Student: A lone histidine sits among the helical residues of the site on this target, the DUF7508 domain-containing protein from a Rhodospirillaceae bacterium. The binder is a nanobody, numbered sequentially along its chain.

The target sequence is MSIRLDKPWIEFSKQSIDRLTGHLGVYQLANAGKEIIYIGVAGARSRFGLRGELQKWLELDDIATSFFRLEVTMAYKTRHAELLQIFLYDFKRLPLANKNLNVKSMGRLNVG

The starting nanobody is EVQLVESGGGLVQAGGSLRLSCVASGIDITLHALAWYRQPPGNERDWVATIVLSLSVEADSVKGRFTVSRDNAKNTLYLQMNSLEPEDTATYYCWDALDNIWGQGTLVTVSS

Folding the sequences together gives this model.
């Protein structure tokens, strides 16, 4: 019952990301070993879609992101939940950047 | 406006129990991956538990003592904390992984 994201990994670079369209969907970031370190979305709150979300990561990249892959879909909420559920089932934890990087950055932003 | 609001924190003696609530407004949380984090005094935020769809996972440090759950009809995430220890003293935050939004936190103090 796996609805995994099995698309090829793309090099995490400005050149690759700037060529993306601004569609909605889901994405995964991976380290050099192609281990998933983040699972995210480009949804209603993503002004420039997948391109914009990945461009933000280029500016904040401090966890050695090497690759990304994505899926264009209007069903991004369901896909995000499925991909995270699969990861939690497999590893009994969140991906590293979902766990660590967002906590440091977003905790300060949420205060206001 | 999307908001997450934690409540239920307070002072409790070691061995006691508390139930935390996180009420979401401005979104329907049914398809969102939701998590609890805690920040002990002077330390970074630590992941406590995640629920996505029908799967919940608690961190090893609280497994068997804490249970994450949710009530989608009330748009609310819960954390049941039993057998509390002084090391559980922290500000507890809820997090919406899909929208990358944090609540403002609720303080739990466990006295010996």
């Amino acid at each position: 019952m796996s609805i995994r994201l099995d698309k090829p990994w793309i090099e995490f670079s400005k050149q690759s990301i700037d060529r993306l369209t601004g569609h909605l969907g889901v994405y995964q970031l991976a380290n050099a070993g192609k281990e998933i370190i983040y699972i995210g979305v480009a949804g209603a709150r993503s002004r420039f879609g997948l391109r914009g979300e990945l461009q933000k990561w280029l500016e904040l990249d401090d966890i050695a992101t090497s690759f990304f892959r994505l899926e264009v879909t209007m069903a991004y909420k369901t896909r995000h939940a499925e991909l995270l559920q699969i990861f939690l089932y497999d590893f009994k934890r969140l991906p590293l950047a979902n766990k660590n990087l967002n906590v440091k950055s977003m905790g300060r932003l949420n205060v206001g | 406006e999307v908001q997450l609001v934690e409540s239920g924190g307070g002072l409790v003696q070691a061995g006691g129990s508390l139930r935390l609530s996180c009420v979401a407004s401005g979104i329907d949380i049914t398809l969102h991956a939701l998590a609890w984090y805690r920040q002990p005094p002077g330390n970074e935020r630590d992941w406590v538990a995640t629920i996505v769809l029908s799967l919940s996972v608690e961190a090893d440090s609280v497994k068997g003592r804490f249970t994450v759950s949710r009530d989608n009809a009330k748009n609310t995430l819960y954390l049941q904390m039993n057998s509390l220890e002084p090391e559980d003293t922290a500000t507890y935050y809820c997090w919406d992984a899909l929208d990358n939004i944090w609540g403002q936190g609720t303080l739990v103090t466990v006295s010996s």

Tutor: That histidine is the target's H80. Every structure and binding outcome we discuss is computed rather than measured.

Student: The first step is L31I+N100D. In the binder's CDR1, L31 rests on target K77, while N100 in CDR3 grazes target Y38, N102 and M106. Is this likely to compromise the hold?

Tutor: Unlikely; the predicted hold stays about the same. I31 still meets K77, and D100 finds no steady partner. The starting nanobody remains the working design.

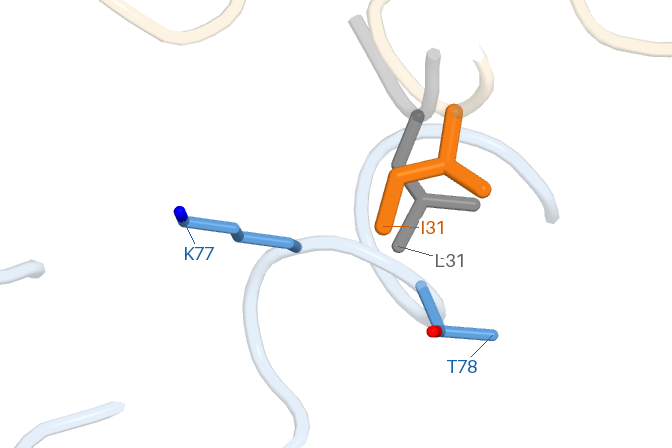
L31I beside target K77 and T78, with the old side chain gray, the new one orange and the target's residues blue. Here and below, any dashes link polar atoms that lie close in one sampled model; only those that persist from model to model count as bonds in the text.

Student: In CDR2, S54 brushes target Q85, and V57 lies against target L88 and K92. Tighter or looser after S54V+V57I?

Tutor: Looser, the model predicts. Both new residues keep the same partners, so the extra carbon seems to buy nothing. Binder R45 also ends up near target K104, possibly a repulsion. Neither substitution stays.

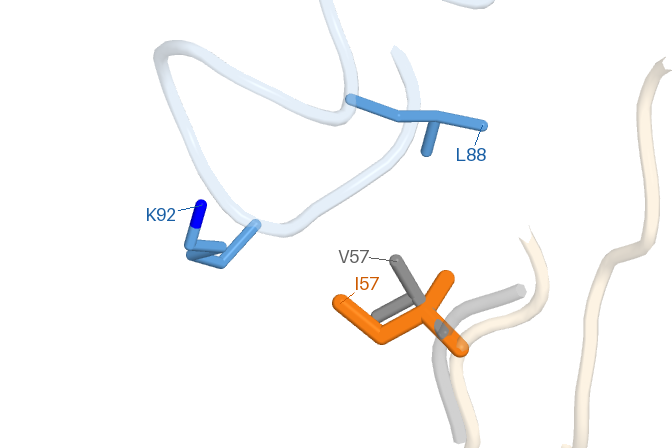
V57I with target L88 and K92.

Student: A33 in CDR1 just reaches target L84, and L55 in CDR2 covers target Q85, L88 and Y89. Characterise binding after A33K+L55F.

Tutor: Greatly impaired in the prediction, with no dependable pose. A charge beside L84 or a rigid ring at 55 might be responsible, but the pair can't be separated.

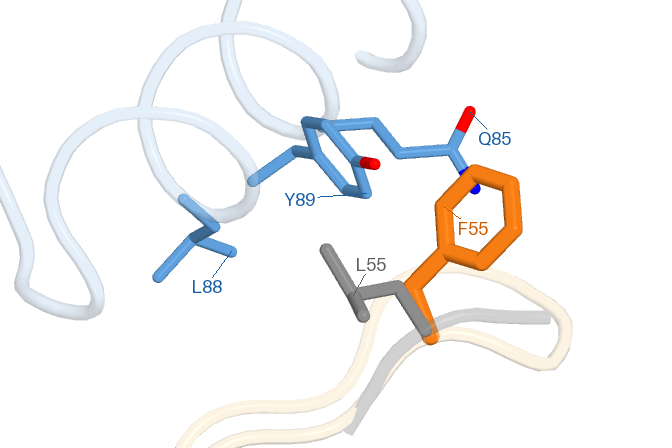
L55F laid onto the earlier pose, near target Q85, L88 and Y89.

Student: A33W+L53H changes that alanine again, plus CDR2's L53, which sits on target A81 and Q85. In short, what effect is expected?

Tutor: It is expected to diminish binding sharply, and the binder's placement is uncertain. Tryptophan may crowd the helix, or histidine may replace a greasy contact poorly.

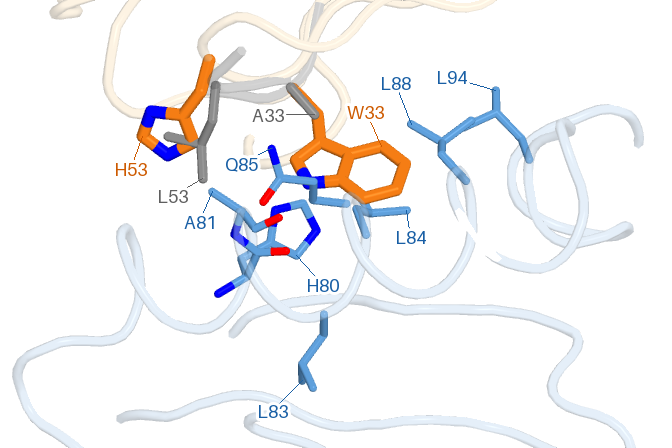
L53H and A33W laid onto the earlier pose, around target H80, A81, L84, Q85 and L88.

Student: What is the net effect of L31Q+N100D, replacing the leucine on target K77 and the lightly engaged asparagine?

Tutor: A predicted net gain, so this becomes the working design. Q31 only skims K77 and A81, but D100 forms a salt bridge with target R108, and binder A33 and L53 settle onto L84 and E82. N100D gave neither bridge nor gain alongside isoleucine, so I infer that glutamine matters, perhaps by letting the binder reseat.

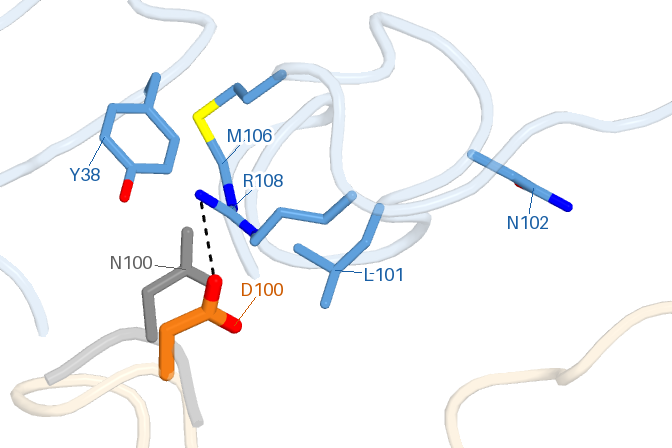
N100D among target Y38, N102, M106 and R108.

Student: CDR3's L98 nestles against target V41, K77 and H80. Would L98N compromise the hold?

Tutor: Yes, likely severely, and no reliable pose emerges. Asparagine is near leucine in size but polar, which suggests this patch needs a broad nonpolar surface.

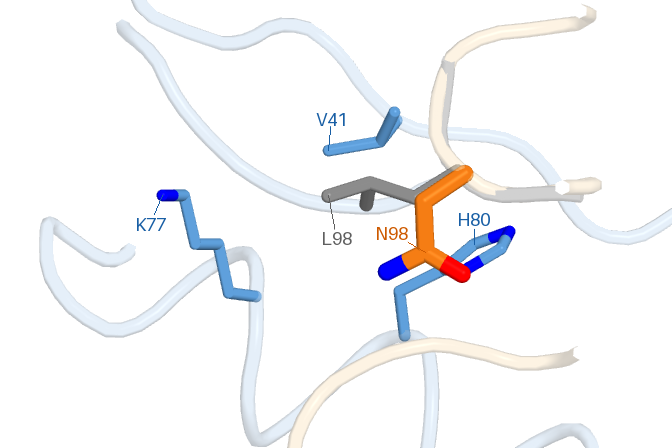
L98N laid onto the earlier pose, by target V41, K77 and H80.

Student: Back to V57, on target L88 and K92. Tighter or looser after V57F?

Tutor: Much looser, as modelled. F57 touches the same residues, so the contacts don't explain it. With isoleucine also in a losing variant, extra bulk here looks unhelpful.

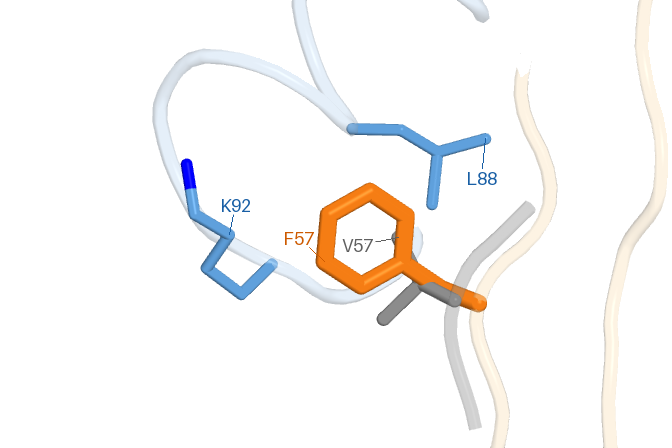
V57F against target L88 and K92.

Student: T50 in CDR2 leans on target L88. Characterise the outcome of T50R.

Tutor: Badly impaired predicted binding, without a trustworthy pose. A long, charged arginine probably fits poorly against that leucine.

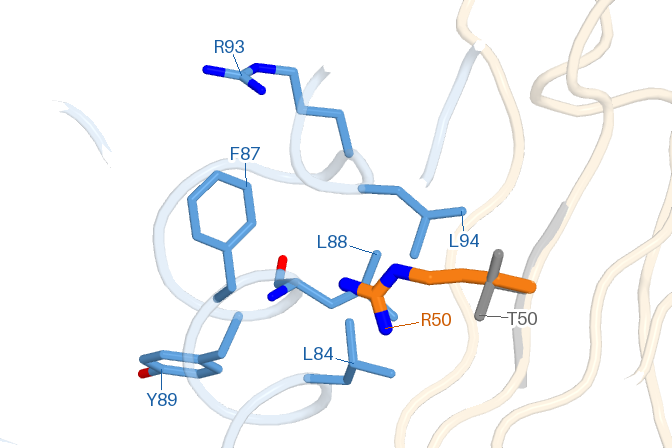
T50R laid onto the earlier pose, near target L84, L88, R93 and L94.

Student: L53 now touches target A81, E82 and Q85, and L98 touches V41, K77 and H80. What should I expect from L53I+L98I?

Tutor: Expect greatly diminished binding. I53 keeps its partners, but I98 loses V41, and binder A33 leaves L84. Isoleucine branches closer to the backbone, so shape may matter as well as greasiness, though either substitution could be responsible.

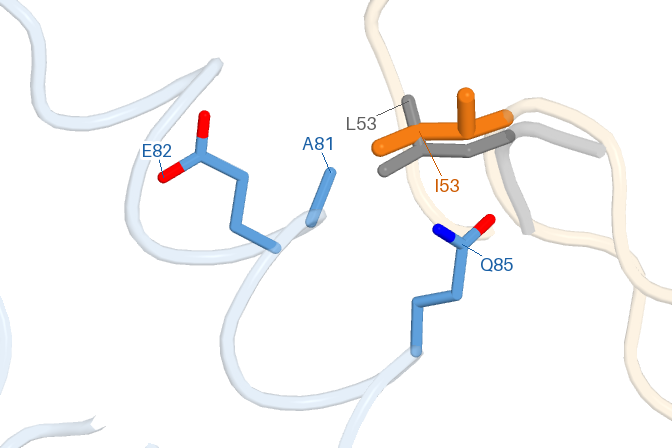
L53I with target A81, E82 and Q85.

Student: V52 in CDR2 sits against target A81 and Q85. What is the net effect of V52L?

Tutor: A large predicted loss, with no convincing pose. Just one carbon is added, so I suspect there is little spare room against the helix.

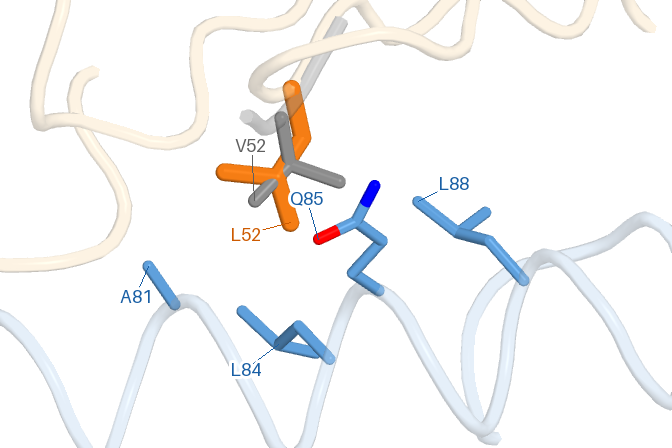
V52L amid target A81, L84, Q85 and L88.

Student: Would L55R, replacing the leucine across target Q85, L88 and Y89, compromise the hold?

Tutor: Yes, the predicted hold weakens greatly. R55 still reaches Q85 and Y89 but gives up L88. Binder S54 gains a backbone hydrogen bond to Q85, apparently too little to replace the leucine-to-leucine packing.

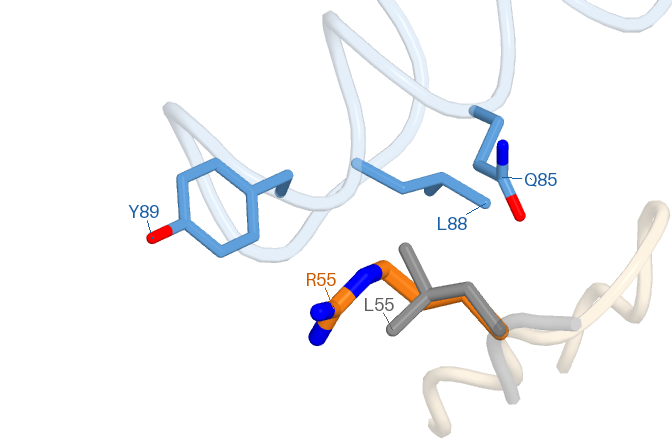
L55R beside target Q85, L88 and Y89.

Student: A97 in CDR3 makes only glancing contact with target H80 and L84. Tighter or looser after A97F?

Tutor: Tighter in the prediction, and F97 joins the working design. Its ring packs against target L84, L94 and N98, plausibly filling a largely nonpolar hollow that alanine leaves empty. This substitution comes alone, so it earns the credit.

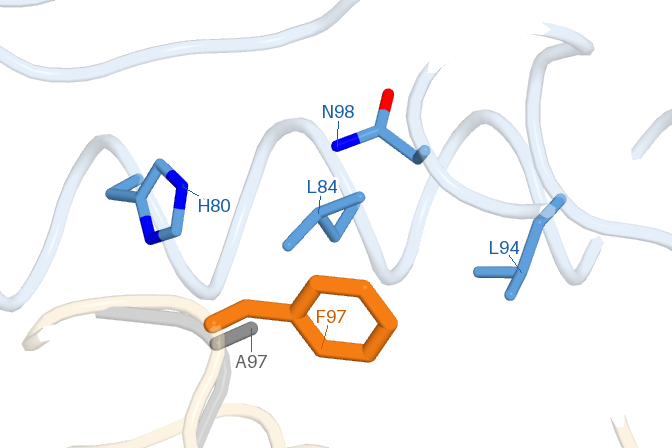
A97F among target H80, L84, L94 and N98.

Student: Characterise V52D+F97L, which changes the valine on target A81 and Q85 and the ring on L84, L94 and N98.

Tutor: Heavily impaired binding is predicted, and the pose is unresolved. Aspartate may bury a charge against the helix, while leucine may underfill the hollow.

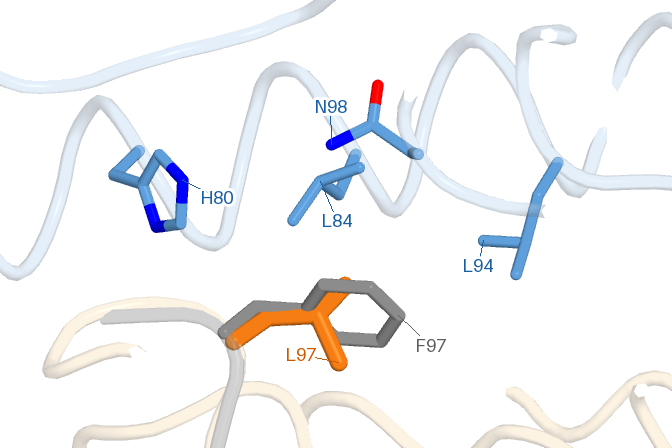
F97L laid onto the earlier pose, with target H80, L84, L94 and N98.

Student: V52F+F97P replaces those same two residues. Briefly, what is expected?

Tutor: Much diminished binding is expected, again without a credible pose. Phenylalanine at 52 may be too large, and proline at 97 both removes the aromatic ring and constrains the backbone.

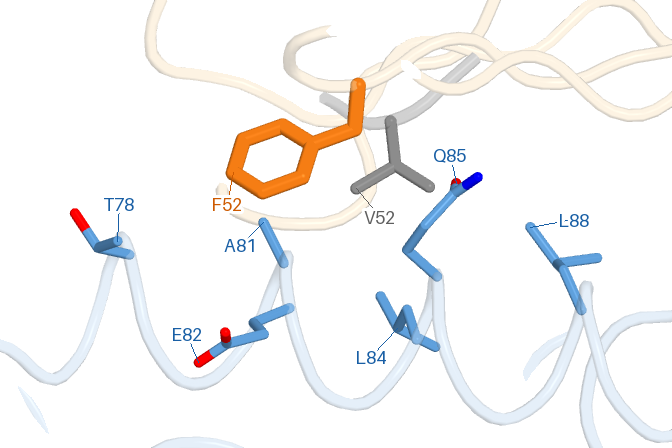
V52F near target A81, E82, L84, Q85 and L88.

Student: What is the net effect of L55N+F97I? L55 spans target Q85, L88 and Y89, and F97 meets L84, L94 and N98.

Tutor: A large computed loss. N55 retains only Q85, I97 retains only L94, and binder D99 loses a salt bridge to target R45. Both nonpolar patches are less covered, which probably accounts for the drop.

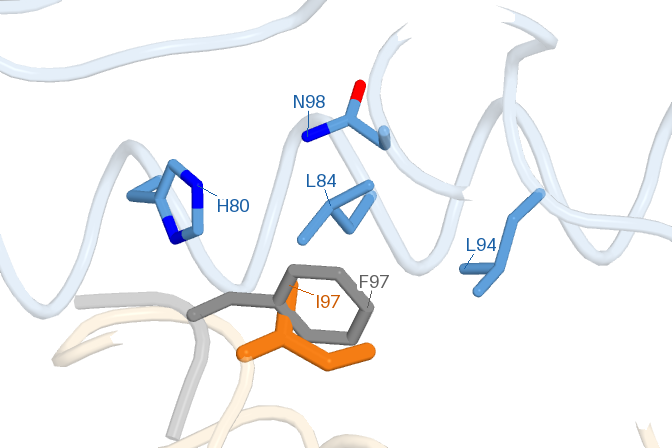
F97I with target H80, L84, L94 and N98.

Student: L98 rests on target V41, K77 and H80, while D100 now only grazes target R45. Would L98Y+D100L compromise the hold?

Tutor: Unlikely; the hold is predicted to tighten, and both enter the working design. Y98 keeps leucine's partners and adds target Y76, while L100 skims Y38, L109 and N110. Binder Q31 and H32 also settle on K77. The broader ring is a plausible cause, but nothing isolates it from L100.

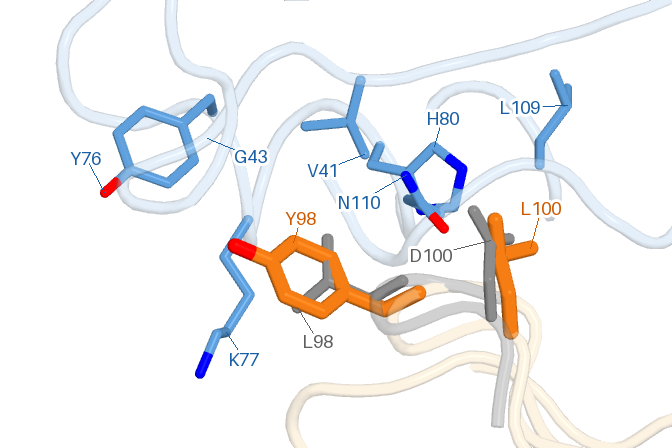
L98Y and D100L with target V41, Y76, K77, H80, L109 and N110.

Student: A33 lies on target L84, and L55 on Q85, L88 and Y89. Tighter or looser after A33V+L55E?

Tutor: Far looser, by prediction. V33 stays on L84, but E55 holds only Q85, and the pose shifts, taking Q31 and H32 off K77. Lost nonpolar cover at 55 would fit the arginine and asparagine results, though valine may contribute.

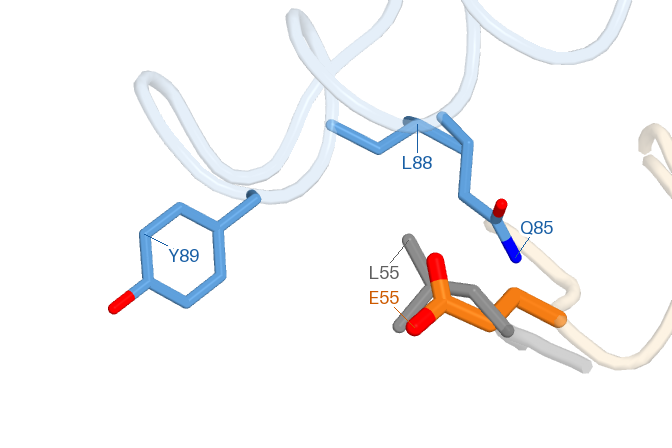
L55E beside target Q85, L88 and Y89.

Student: Characterise F97S+Y98A. The first ring contacts target L84, L94 and N98, the second V41, Y76, K77 and H80.

Tutor: Strongly impaired binding, as modelled. S97 merely brushes V41 and H80, A98 keeps only K77, and the binder shifts. Such small side chains presumably can't replace the surface the rings bury.

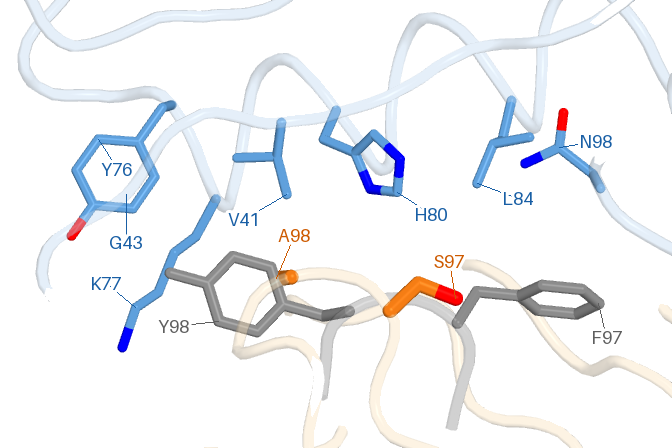
Y98A and F97S around target V41, Y76, K77, H80, L84 and N98.

Student: T50 leans on target L88, and S54 hydrogen-bonds to Q85. What is the expected effect of T50S+S54R?

Tutor: It is expected to diminish binding greatly. S50 scarcely reaches L88 and L94, while R54 bonds to Q85 through the backbone. Threonine's methyl group may matter, but arginine could share the blame.

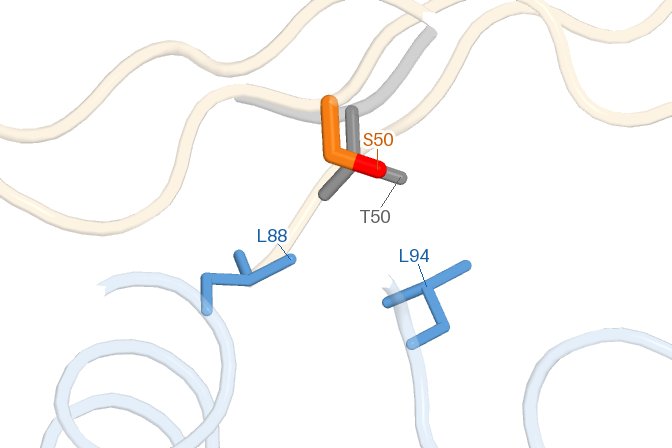
T50S near target L88 and L94.

Student: Which design comes out best overall?

Tutor: The working design, carrying L31Q+A97F+L98Y+N100L relative to the start. Its predicted binding is far better, and its modelled interface is confident.

Its sequence is EVQLVESGGGLVQAGGSLRLSCVASGIDITQHALAWYRQPPGNERDWVATIVLSLSVEADSVKGRFTVSRDNAKNTLYLQMNSLEPEDTATYYCWDFYDLIWGQGTLVTVSS

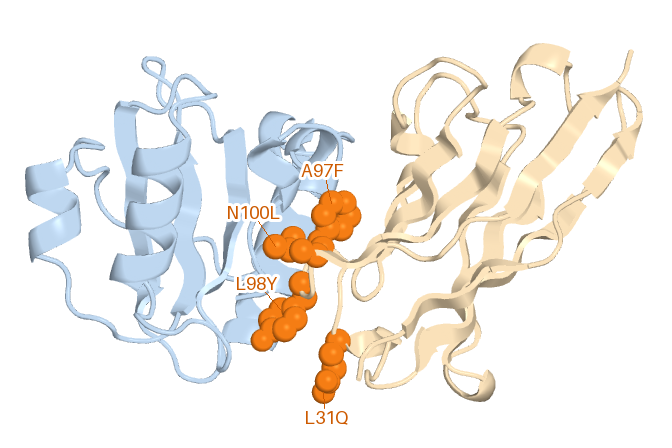
The final complex, with the target pale blue, the binder pale orange and side chains that differ from the start as orange spheres.

Student: What does this target want from a binder?

Tutor: The predictions favor neighboring aromatic rings in CDR3: F97 against target L84, L94 and N98, and Y98 against V41, Y76, K77 and H80. Along the target's helix from A81 to Y89, they favor modest, mostly nonpolar CDR2 side chains, namely T50, V52, L53, L55 and V57, with S54 hydrogen-bonding to Q85. In CDR1, they favor a small A33 by L84 and glutamine at 31 by K77. The preference at 100 is less clear.

They disfavor extra bulk at 52 and 57, arginine at 50 or 55, and small polar residues at 98. Variants that enlarge 33, put polar groups at 55 or remove the ring at 97 also fare poorly, though those changes mostly come paired with others.